Designing a nanobody against a RusA-like endonuclease

The surface this nanobody covers consists mostly of loops, with nonpolar side chains and exposed backbone beside a short helical stretch bearing both charges. It belongs to the Holliday junction resolvase RusA-like endonuclease from Betaproteobacteria.

The target sequence: MIRFTVPGEPVGKGRPRAFRMGNSIRMHTPDATARYENLVALVARQAMEGRAPMAGAVSMGLHLVTVPPASWSKRKRAAALAGAIRPTTKPDCDNVLKAIADACNGIVFIDDKQVCEVTIKKLYGETPGASVAVAEVLA

The starting nanobody: QWQLVESGGGLVQAGGSLRLSCTASGFTFSDYAMGWYRQTAGNEREWVAFINTKGKTNYADSVKGRFTISRDNAKNTVYLQMNSLKPEDTAVYYCAAIDLGTGKKSWGQGTPVTVSS

Nothing here is measured: the structures are computed, and each effect on binding reflects how a prediction judges the interface. Numbering is sequential along each chain, with no antibody scheme. Each candidate mutates the incumbent, meaning the best nanobody so far.

Problem. What does K to R at position 105, in CDR3, do?

Solution. The predicted effect is about neutral, and the starting design remains the incumbent. The lysine has no lasting contact, and arginine only grazes target A55, so this exchange of positive side chains probably has little to act on.

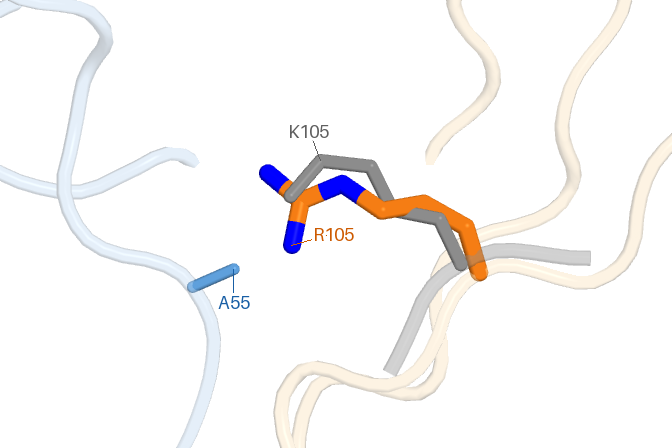
K to R at position 105 near target A55, with the old side chain gray, the new one orange and target residues blue. In every panel, a dashed line is a polar contact in that particular model; the text counts only contacts that most of the models share.

Problem. How about F to Y at position 50 in CDR2, with G to L at position 103 in CDR3?

Solution. The pair is computed to be unfavorable. Binder F50 rests against target P53, G106 and I110, while binder G103 brushes target A55 and G56. The mutant cannot be placed reliably, so we cannot tell whether the added hydroxyl or the bulky leucine is responsible.

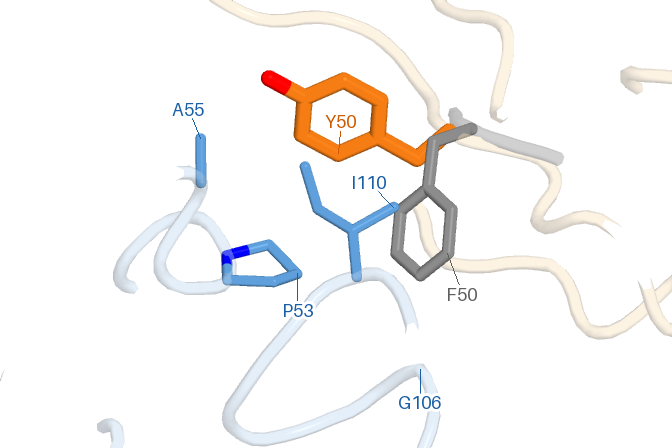
F to Y at position 50, with target P53, A55, G106 and I110.

Problem. What follows from G to S at position 101, in CDR3?

Solution. The candidate scores about level with the incumbent, which stays. Glycine makes a backbone-to-backbone hydrogen bond with target A57, whereas serine only skims target G56 and A57. The contacts do not explain why losing that bond costs so little.

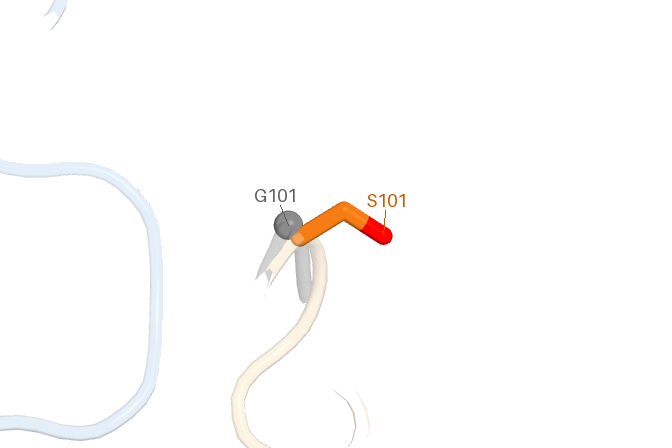
G to S at position 101, with no target residue near enough to draw.

Problem. How does N to Y at position 52, in CDR2, fare?

Solution. The modelled interaction gets much weaker. Asparagine hydrogen-bonds to the backbone of target I110 and lies against that residue and D111. With tyrosine, no dependable binding arrangement emerges, perhaps because the ring is too large for this spot.

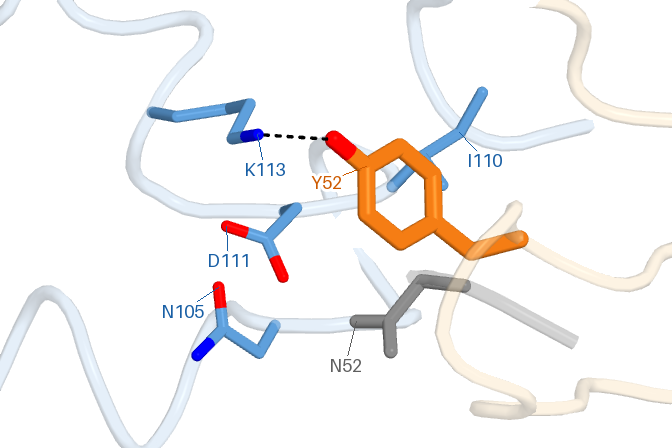
N to Y at position 52, with target N105, I110, D111 and K113.

Problem. Within CDR2, what comes of F to M at position 50 plus N to G at position 52?

Solution. The predicted effect is positive, and this candidate becomes the incumbent. Methionine keeps the contacts with target P53 and I110 but gives up G106. Glycine loses asparagine's hydrogen bond and scarcely reaches target I110. Elsewhere, binder A33 now meets target I110, and binder K56 loses its hydrogen bond to the backbone of target N105. Less bulk may let the surfaces settle together, though neither mutation can be credited alone.

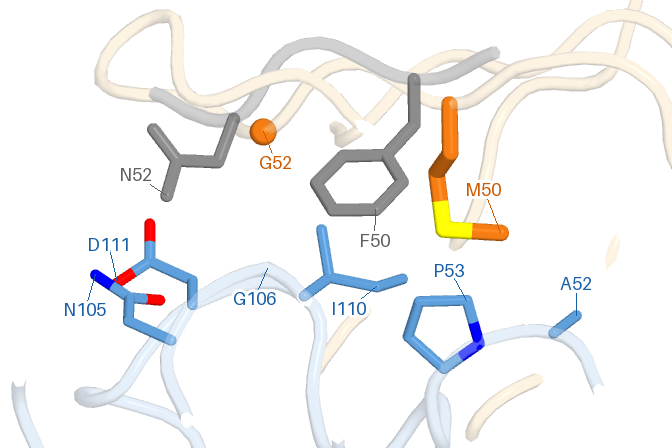
F to M at position 50 and N to G at position 52, with target P53, G106, I110 and D111.

Problem. What if A to S at position 33, in CDR1, accompanies G to S at position 101?

Solution. The candidate scores below the incumbent. Binder A33 contacts target I110 and binder G101 bonds to target A57, but the mutant's placement is uncertain. Serine at 101 was neutral earlier, which casts suspicion on a polar group beside the isoleucine, although the background has since changed.

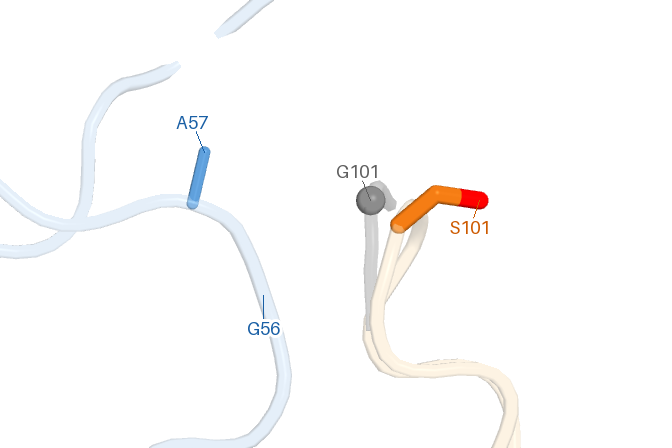
G to S at position 101, with target G56 and A57.

Problem. What happens with K to A at position 56, in CDR2, and G to L at position 101?

Solution. The modelled interaction gets weaker. Lysine lies along target N105, which the shorter alanine hardly reaches. Leucine preserves the backbone bond to target A57, so lost lysine packing is a plausible but unproven cause.

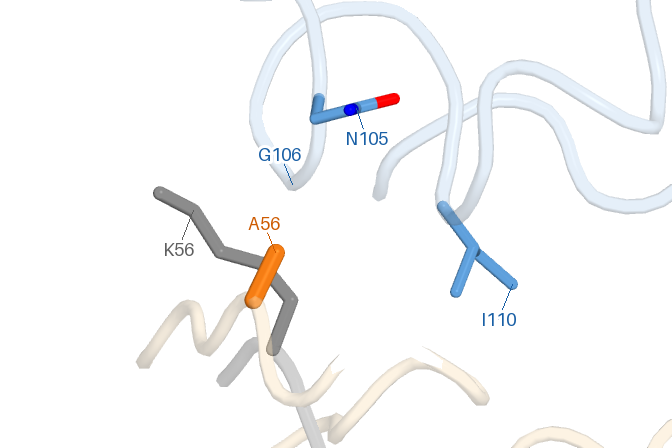
K to A at position 56, with target N105, G106 and I110.

Problem. And K to Q at position 56 with N to Y at position 58, both in CDR2?

Solution. The predicted effect is negative. In the incumbent, K56 contacts target N105, and N58 hydrogen-bonds to the backbone of target G106. Tyrosine may be unable to reproduce that short link, but there is no trustworthy mutant complex to check.

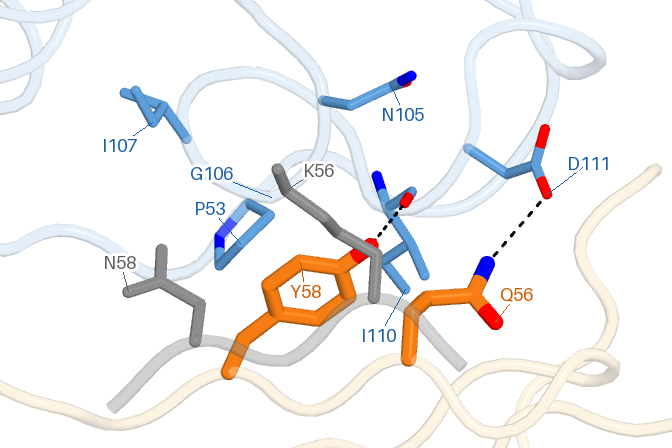
K to Q at position 56 and N to Y at position 58, with target P53, N105, G106 and I110.

Problem. In CDR3, what do D to E at position 99 and G to H at position 101 bring?

Solution. Together they are computed to be unfavorable. The acidic side chain shifts its faint contact from target G56 to A55. Histidine retains the backbone bond to target A57 and adds contact with target K113. These contacts do not explain the decline.

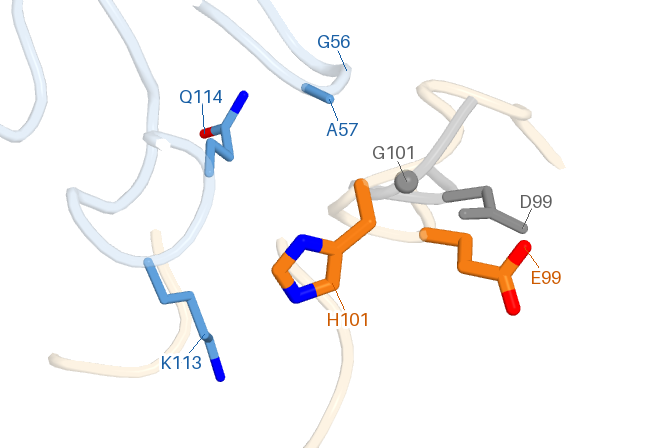
D to E at position 99 and G to H at position 101, with target G56, A57, K113 and Q114.

Problem. Where does K to N at position 54, in CDR2, with G to T at position 103 leave us?

Solution. The candidate scores far below the incumbent. Binder K54 forms a salt bridge with target D112 that neutral asparagine cannot replace, while threonine adds bulk near target A55 and G56. Either could matter, and the mutant's position on the target is unresolved.

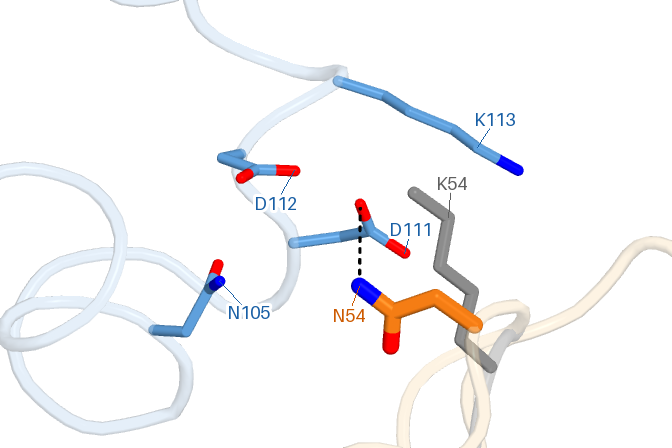
K to N at position 54, with target N105, D111, D112 and K113.

Problem. What would you expect from T to R at position 53, in CDR2?

Solution. The modelled interaction gets stronger, and arginine is carried forward. Threonine's hydrogen bond to target D111 becomes a salt bridge, which apparently outweighs the cost of lying against the positively charged target K113. Binder A33, I98 and L100 lose contact with target I110, and binder I98 now meets target A55.

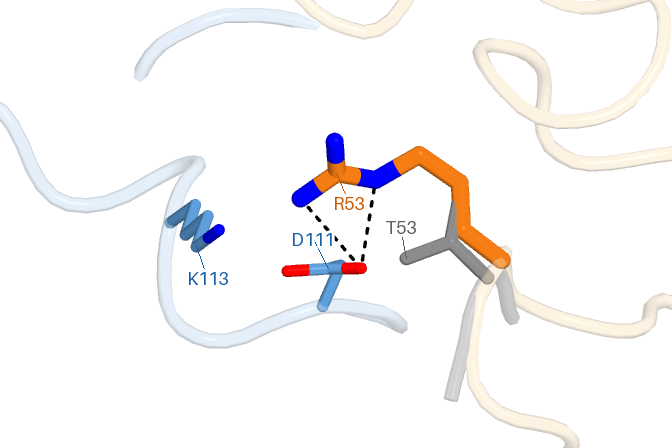
T to R at position 53, with target D111 and K113.

Problem. How do G to Y at position 101 and K to R at position 104, in CDR3, compare with the incumbent?

Solution. The pair is computed to be favorable, and both are kept. Tyrosine maintains the backbone bond to target A57 and adds packing against that residue and target L138. Binder R53 gains a backbone hydrogen bond with target D111, and binder L100 gains contact with target K113. Neither residue at 104 engages steadily, so tyrosine is the likelier contributor, though it is not tested alone.

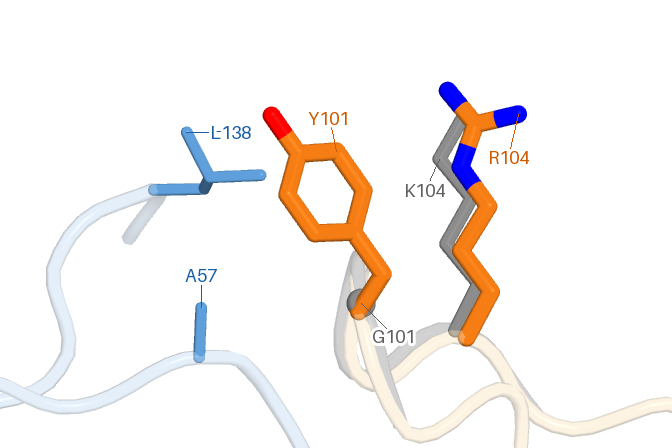
G to Y at position 101 and K to R at position 104, with target A57 and L138.

Problem. What does R to G at position 53 do?

Solution. The predicted effect is strongly negative. Glycine keeps none of arginine's contacts with target D111 and K113. Binder A33, I98 and L100 return to target I110, but that packing seems a poor substitute for the salt bridge and hydrogen bond.

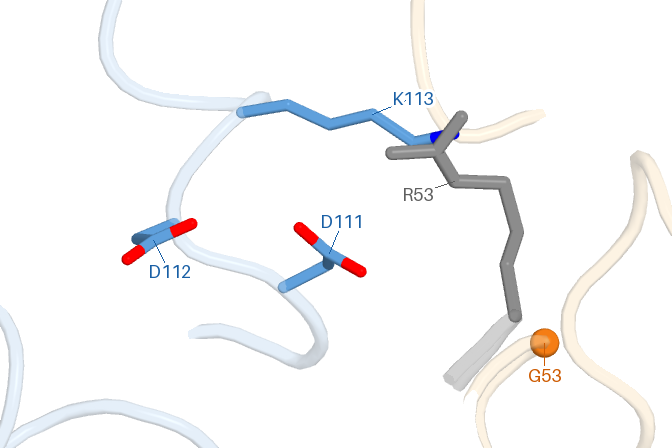
R to G at position 53, with target D111, D112 and K113.

Problem. What about M to F at position 50, with T to Q at position 102 in CDR3?

Solution. The modelled interaction gets much weaker. Phenylalanine contacts target P53 and I110 just as methionine does, and position 102 stays marginal. Binder W47 loses target R51, and binder L100 loses target K113, while some packing is gained elsewhere. The rigid ring may shift the fit, but glutamine's share is unknown.

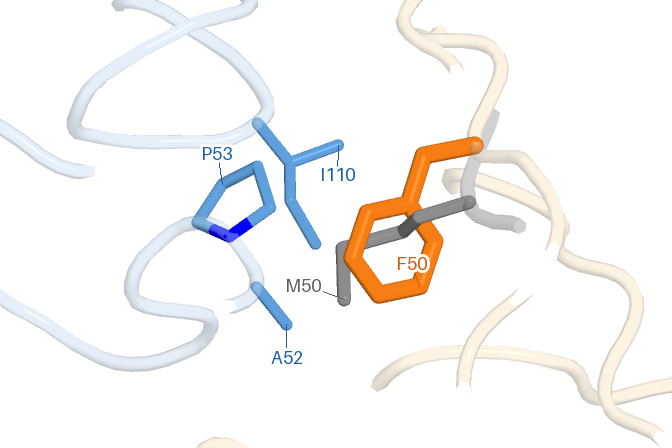
M to F at position 50, with target A52, P53 and I110.

Problem. What results from T to M at position 57, in CDR2, and L to K at position 100, in CDR3?

Solution. The candidate scores far below the incumbent. Binder T57 is peripheral, whereas L100 bonds backbone to backbone with target A57 and nestles against target D111, K113 and Q114. Replacing this leucine with a charged residue may spoil the fit, though the mutant yields no reliable arrangement to inspect.

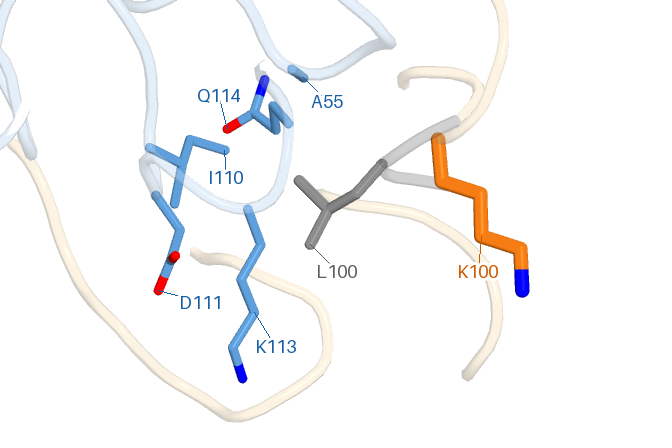
L to K at position 100, with target A55, I110, D111, K113 and Q114.

The best design overall carries M50, G52, R53, Y101 and R104. It scores far above the start, with moderate confidence in its predicted interface.

Its sequence: QWQLVESGGGLVQAGGSLRLSCTASGFTFSDYAMGWYRQTAGNEREWVAMIGRKGKTNYADSVKGRFTISRDNAKNTVYLQMNSLKPEDTAVYYCAAIDLYTGRKSWGQGTPVTVSS

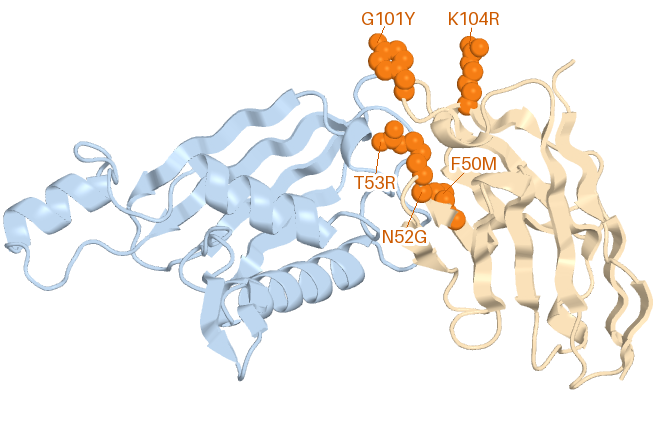
The final complex, with the target pale blue, the binder pale orange and side chains that differ from the start as orange spheres.

So what does this target want? The predictions favor positive side chains at binder positions 53 and 54, facing target D111 and D112. Around target P53, they favor nonpolar packing from framework W47 and a flexible M50, the latter paired with glycine at 52. Binder K56 lies along target N105, and N58 offers a compact amide to the backbone of target G106. In CDR3, I98 covers target A55, while L100 and aromatic Y101 hydrogen-bond to the backbone of target A57 and pack against its surroundings.

The predictions disfavor tyrosine at binder position 52 and glycine at 53. Less certainly, because the mutations come in pairs, they discourage aromatic rings at 50, lysine at 100, and replacing K54, K56 or N58.